# Side-chain replacements in a nanobody against an Ig-like domain

A valine, set in a loop just after a run of charged residues, offered a small nonpolar foothold on the target, an Ig-like domain-containing protein from a chordate. A nanobody (VHH) was modelled against this loop and the neighboring strands. The structures and effects described here are all computer predictions, and none has been checked in the laboratory.

Target sequence: MIFCYIFTGDVRQFSEFYFANEPQDMTVERDVPTMFNCMAIGNPKPTIEWKKDGTFLNLFGEMRRSILNNGSLRFSNIIHNKNEKPDEGLYQCVASVDSLGTIVSRMARLQVACKYISYSSNYGLMLDE

Starting nanobody: QLQLVESGGGLVQAGGSMRLSCAASGTIELYYMGWHRQAPGKQRELVARIAGRRIDYDDSVKGRFTISRDNTKNTVYLQMNSLKVEDTAVYYCAAEPVAGQTSVVEKPYWGQGTQVTVSS

Computed backbone of the complex, before any changes:
Amino acid sequence: MIFCYIFTGDVRQFSEFYFANEPQDMTVERDVPTMFNCMAIGNPKPTIEWKKDGTFLNLFGEMRRSILNNGSLRFSNIIHNKNEKPDEGLYQCVASVDSLGTIVSRMARLQVACKYISYSSNYGLMLDE
Amino acid sequence: QLQLVESGGGLVQAGGSMRLSCAASGTIELYYMGWHRQAPGKQRELVARIAGRRIDYDDSVKGRFTISRDNTKNTVYLQMNSLKVEDTAVYYCAAEPVAGQTSVVEKPYWGQGTQVTVSS
């Protein structure tokens, strides 16, 4: 948690600006949906952006990936195949409030399993090597 | 808590068709949504499941059953064609979290079931 001090004229103000939830490393299956959690607390409400491998994601007009109202990064499905692996990498949530600046979350790794993960043997899902 | 309500079951003649629906009380996009069935005296078995672009079918229903979902209506469907007497069972809708940060600690949700009876 990071507390920021704002000085406005002769009056000192104390404003909280921190991540309530940060993204964590995850291993996911291809073709299924997933989400990186992120929630930043601040006044006014922080603006959330996401970086992948050091570069801001451009989600304009995209249907597969989006930032939810709470700041989390949603994937409708994970793309991972022989020709392209666009979703694997290091992700970071970036929160900004104009008057307070910018804070960044921990880095979180998204790895895609080389085979489908099963939570239950009753599904009969076969792991493929 | 996600609540699931099945509908569409009933009696149908062999060779006929039936469509099951499962209405969810909340957003279903981040779940494996699936149908399971349990015949009398048998264990509950997976029939079909869907998450994102992944769809899995039990071998006994491939080519006859089709699972689909409408995320805007939070509803999952099972279209059952070419029904056989062996398909007679109670059909349960299930929601199982997909792999990820939040899904590891969450248990599956189940509906109450709907009876499907296929007569010869």

Residues are numbered sequentially along each chain, not by an antibody scheme. The valine, target V32, was touched by binder A51 and R54 from CDR2 and by V98 from CDR3. In CDR1, binder L30 lay against target P33, T34 and M35, binder Y32 hydrogen-bonded to target E29, and the binder's own E29 paired with target R74. Each mutant was made from the best design up to that point, called the template, and compared with it. All replacements were in the binder.

## 1. E96→T

Binder E96, in CDR3, only grazed target Y119 and S120. Threonine improved predicted binding, and this mutant became the template.

T96 made no lasting contact in this model, but the nanobody shifted. Binder R54 gained a hydrogen bond to the backbone of target R30 and contact with D31, while binder A99 reached target M26. Binder R53 let go of target D31 and N77, and binder Q101 stopped resting against target Q24. Removing a negative charge may have eased the approach to a site with several acidic residues.

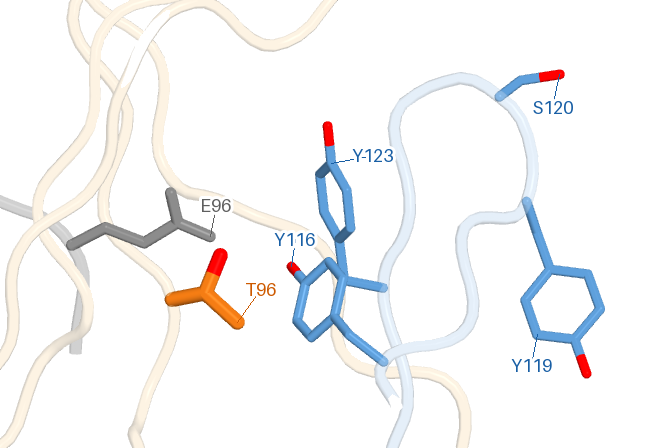
E96→T near target Y116, Y119, S120 and Y123, with the old side chain in gray, the new one in orange and target residues in blue. Throughout, dashed lines are the polar contacts of just the one model drawn; a bond that most other predictions lack is treated as absent in the text.

## 2. Y32→N

In the template, binder Y32 hydrogen-bonded to target E29 and leaned on target V32. Asparagine was predicted to destabilize the complex severely, so tyrosine stayed.

The mutant could not be placed reliably on the target. Asparagine can form hydrogen bonds, but it probably lacked both the reach and the broad ring that let tyrosine serve a charged and a nonpolar neighbor at once.

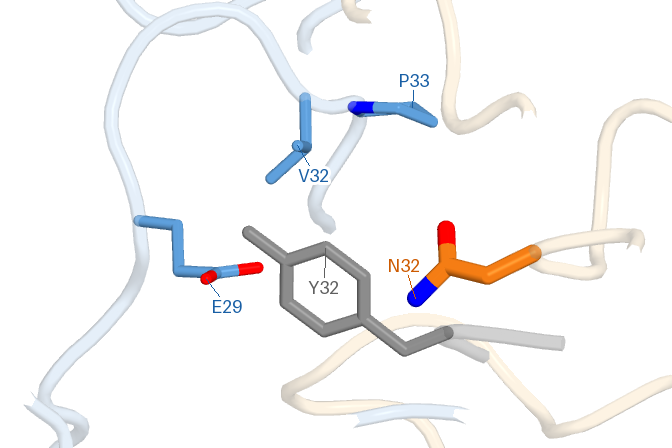
Y32→N with target E29, V32 and P33.

## 3. G100→Y

G100, in CDR3, formed a backbone-to-backbone hydrogen bond with T27 in a target strand. Tyrosine brought a predicted gain and was carried forward with T96.

Y100 kept the same bond and added no steady contact, so the contacts did not explain the gain. One possibility is that replacing flexible glycine helped hold the loop in a shape suited to pairing with the strand.

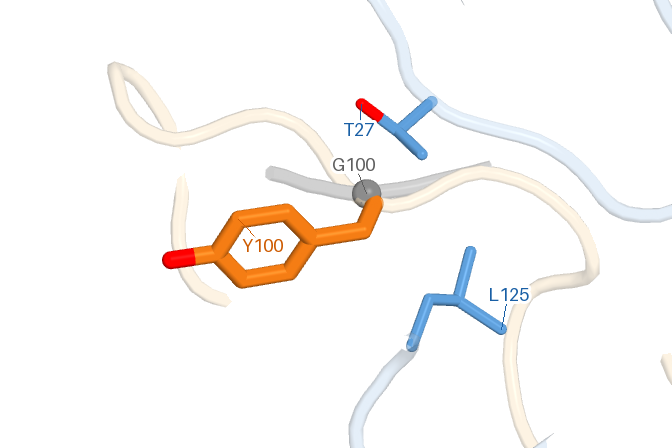
G100→Y with target T27 and L125.

## 4. Y100→H

Binder Y100 held target T27 through its main chain. With histidine in its place, predicted binding was essentially unchanged, and the template kept tyrosine.

H100 preserved the hydrogen bond. Because that bond used only backbone atoms, the choice between these two rings probably mattered little.

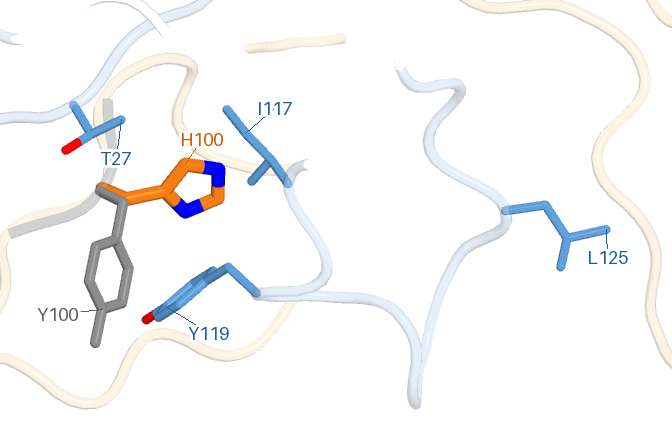
Y100→H with target T27, I117, Y119 and L125.

## 5. T96→Q

In the current template, binder T96 rested against target Y123. Glutamine made no appreciable difference to predicted binding and was not adopted.

Q96 merely brushed target Y119, suggesting that the Y123 contact was dispensable or was offset by a new one between binder A99 and target V28. Glutamine resembles an uncharged glutamate, so its parity with threonine fitted the idea that charge had been the drawback of E96.

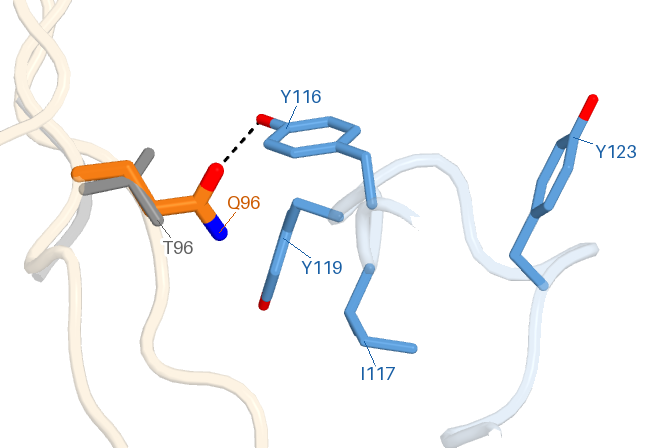
T96→Q with target Y116, I117, Y119 and Y123.

## 6. R54→H

R54, in CDR2, formed a salt bridge with target E29, hydrogen-bonded to the backbone of R30 and lay along D31 and V32. Histidine reduced predicted binding, and arginine was retained.

H54 still touched target E29 and V32 but made neither polar interaction. Binder R53 regained its backbone bond to target D31, evidently without making up the difference. A short, mostly neutral ring seemed a poor substitute for a long cation that could engage a carboxylate and a backbone carbonyl together.

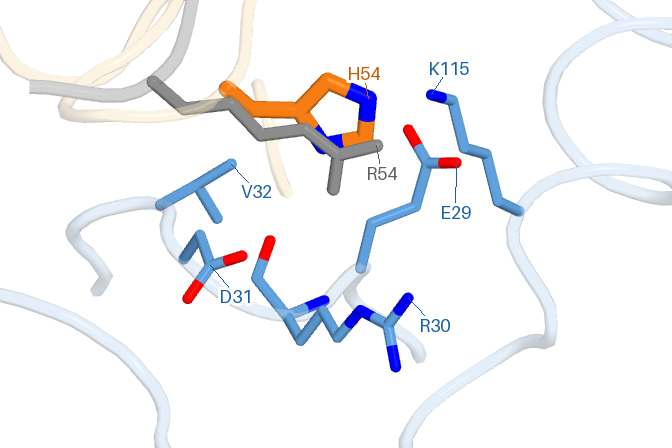
R54→H with target E29, R30, D31, V32 and K115.

## 7. P97→A

P97, in CDR3, had no persistent contact with the target. The alanine replacement was predicted to be neutral, and the template stood.

A97 likewise stayed clear of the target. Proline can matter by restricting a loop's backbone, but that restriction appeared unnecessary here.

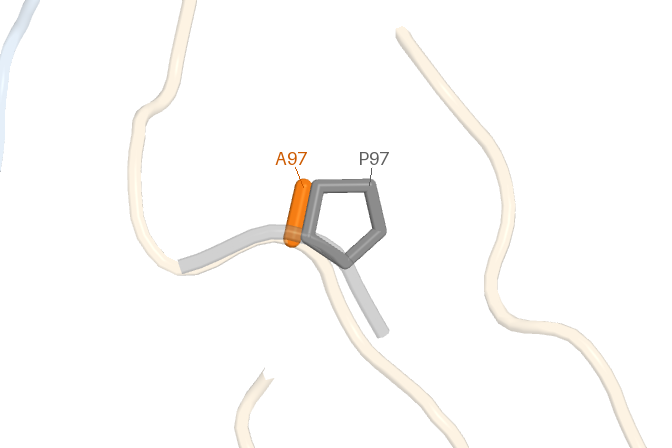
P97→A, with no target residue near enough to be drawn.

## 8. Q101→R

Binder Q101, further along CDR3, lay against target M26. Arginine left predicted binding about where it was, so glutamine remained.

R101 kept the M26 contact and added a hydrogen bond to the backbone of target M35. An extra bond need not bring a net benefit, since its partners must give up water and a long side chain must give up motion. Those costs may have cancelled it here.

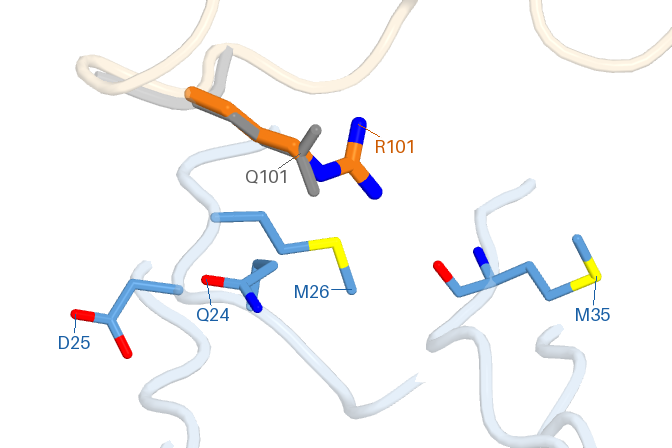
Q101→R with target Q24, D25, M26 and M35.

## 9. A51→W

The methyl group of A51, in CDR2, sat against target V32. Tryptophan caused a large predicted loss and was discarded.

No dependable bound arrangement emerged, so there were no new contacts to inspect. The likeliest explanation was crowding, with an indole ring unable to fit where alanine had approached the target loop closely.

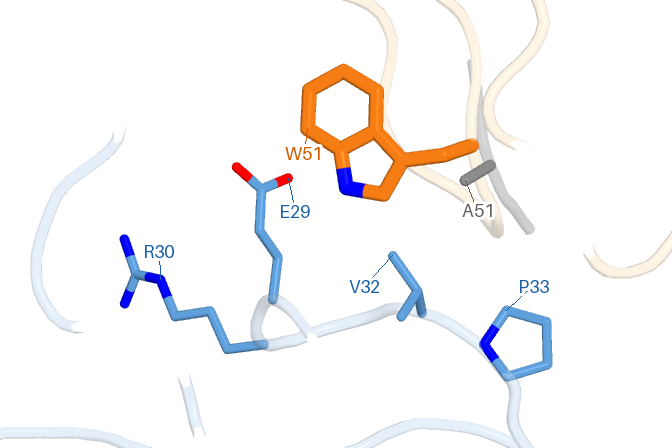
A51→W with target E29, R30, V32 and P33.

## 10. R49→M

Like R54, binder R49 in CDR2 formed a salt bridge with target E29 in the template. Predicted binding fell sharply with methionine, and R49 was kept.

M49 lay against target Y119 instead, and the nanobody moved. Binder V98 picked up target V28, while R54 lost its bond to the backbone of target R30. Methionine is long and flexible but uncharged, which pointed to the salt bridge as an anchor for the binding orientation.

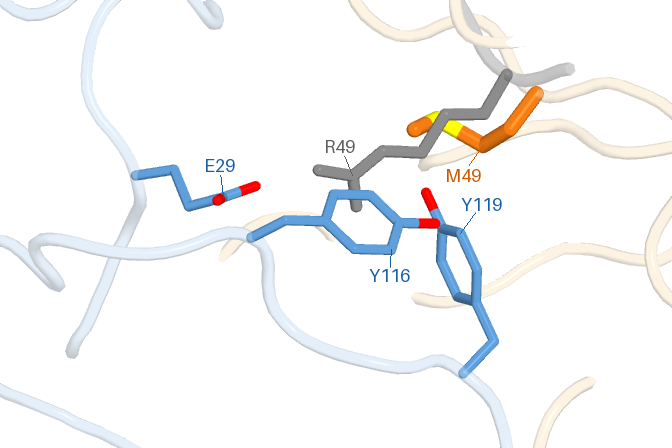
R49→M with target E29, Y116 and Y119.

## 11. E29→T

The binder's own E29, in CDR1, made a salt bridge with target R74. Threonine produced neither a clear predicted gain nor a loss, and the template was left alone.

T29 gave up the ion pair and only skimmed target P33. Salt bridges evidently differed in value, and this one may have been exposed enough for water to compete away most of its benefit.

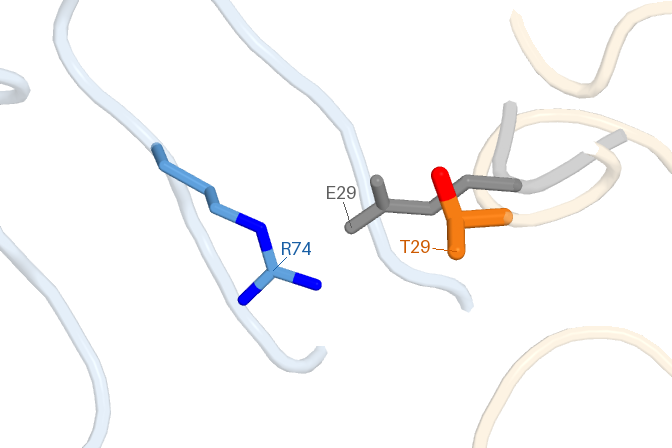
Binder E29→T with target R74.

## 12. R49→W

Binder R49, paired with target E29, was next replaced by tryptophan. This was predicted to destabilize the complex greatly, so arginine again stayed.

W49 settled against target Y119, the nanobody shifted, and binder Y32 lost contact with target V32. Neither a flexible nonpolar chain nor a large ring had stood in for arginine, strengthening the inference that its positive charge was what counted.

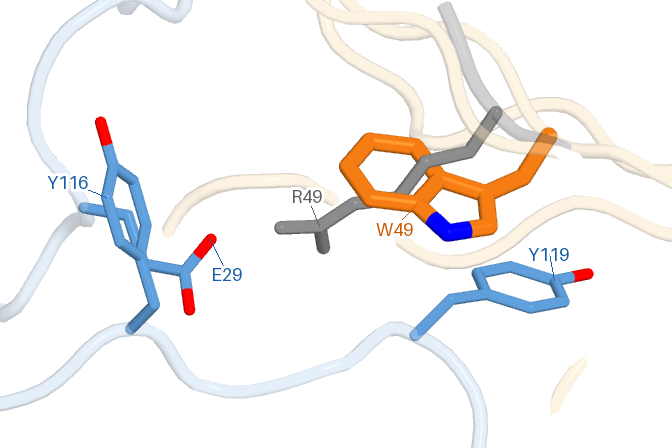
R49→W with target E29, Y116 and Y119.

## 13. T96→V

Binder T96, which touched target Y123, was exchanged for valine, a similar shape with a methyl in place of the hydroxyl. Predicted binding was effectively unchanged, and T96 remained.

V96 contacted target Y119 instead. The threonine hydroxyl therefore seemed to contribute little.

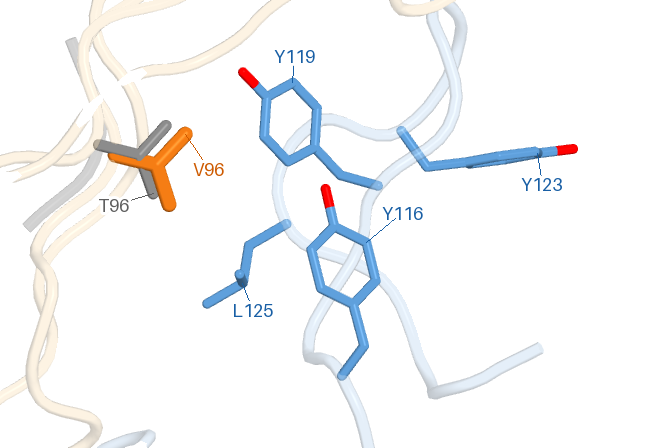
T96→V with target Y116, Y119, Y123 and L125.

## 14. Y32→I

Binder Y32, with its hydrogen bond to target E29 and its contact with V32, was changed to isoleucine. The result was a predicted loss, and the replacement was dropped.

I32 hardly reached target E29, and the nanobody changed position. Since both polar asparagine and nonpolar isoleucine fell short, the position probably benefited from tyrosine's combination of a ring and a distant hydroxyl.

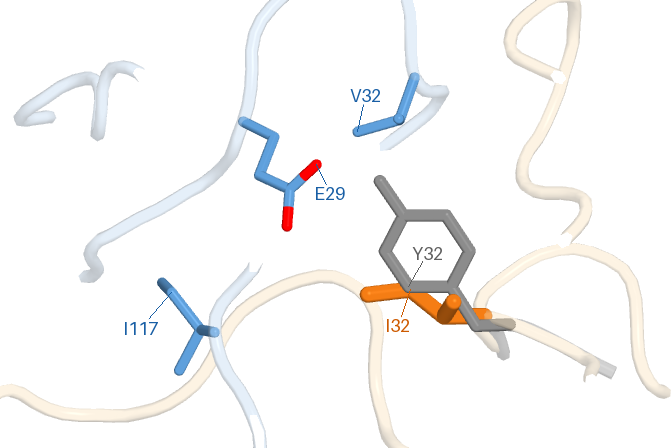
Y32→I with target E29, V32 and I117.

## 15. T96→I

Binder T96, still beside target Y123, was replaced by isoleucine. The change was predicted to stabilize the complex, and I96 joined Y100 in the template.

I96 had no steady target contact of its own, although binder S103 gained a hydrogen bond to target Q24. The benefit was probably indirect. Isoleucine branches next to the backbone, as threonine and valine do, and its additional bulk may have helped shape CDR3.

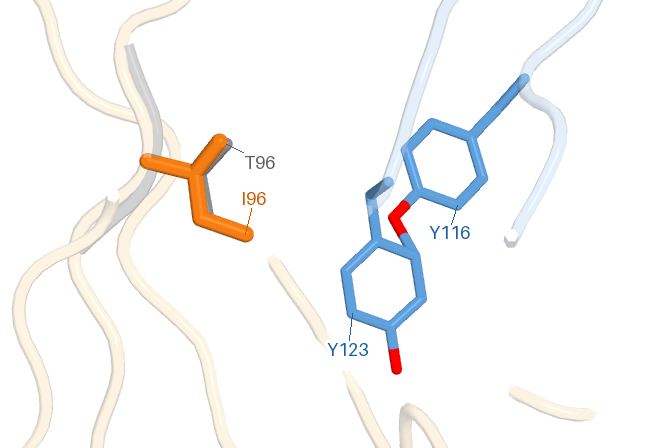
T96→I with target Y116 and Y123.

## 16. I96→L

Binder I96, without a steady partner on the target, was swapped for its isomer leucine. Predicted binding was reduced, so isoleucine was retained.

L96 reached target Y119 and the nanobody shifted, bringing binder Y100 against target T27 and L125. Meanwhile, binder Q101 lost target M26, and binder S103 lost its bond to target Q24. Moving the branch one carbon outward may have rearranged CDR3, trading useful contacts for less useful ones.

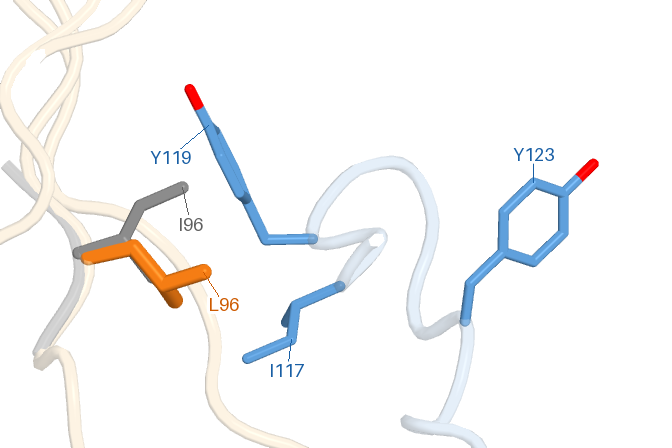
I96→L with target I117, Y119 and Y123.

## The resulting design

The best design was mutant 15, which carried E96→I and G100→Y relative to the start. Its predicted binding was far better than that of the starting nanobody, and its interface was modelled with confidence.

Final nanobody: QLQLVESGGGLVQAGGSMRLSCAASGTIELYYMGWHRQAPGKQRELVARIAGRRIDYDDSVKGRFTISRDNTKNTVYLQMNSLKVEDTAVYYCAAIPVAYQTSVVEKPYWGQGTQVTVSS

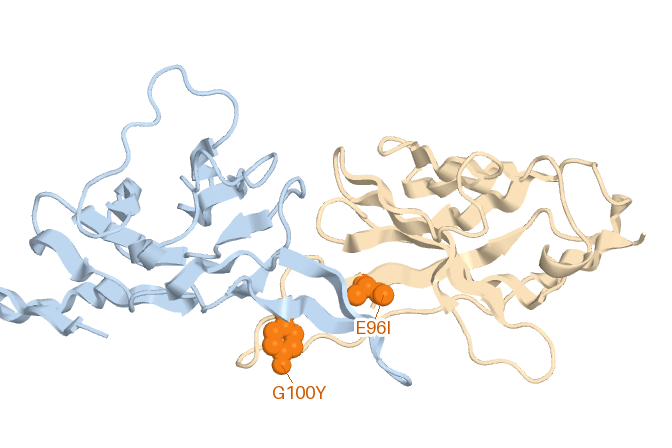
The whole final complex, with the target in pale blue, the binder in pale orange and the side chains that differ from the start as orange spheres.

## What this target wants from a binder

The predictions favored a binder that gripped the target loop from E29 to V32. Binder R49 and R54 supplied long, positive side chains for target E29, and Y32 added a hydrogen bond while also covering target V32. Small A51 fitted against the same valine. Binder L30 and V98 provided further nonpolar contact, though neither was varied.

In CDR3, the models favored tyrosine or histidine over glycine at position 100, whose backbone paired with target T27. Isoleucine did best at 96, apparently by influencing the loop, with binder A99 and Q101 against target M26 and S103 bonded to target Q24. Binder positions 29, 97 and 101 each tolerated the one alternative tried.

The predictions argued against removing either arginine from target E29, shortening binder Y32, putting a bulky ring at 51, or choosing glutamate or leucine over isoleucine at 96.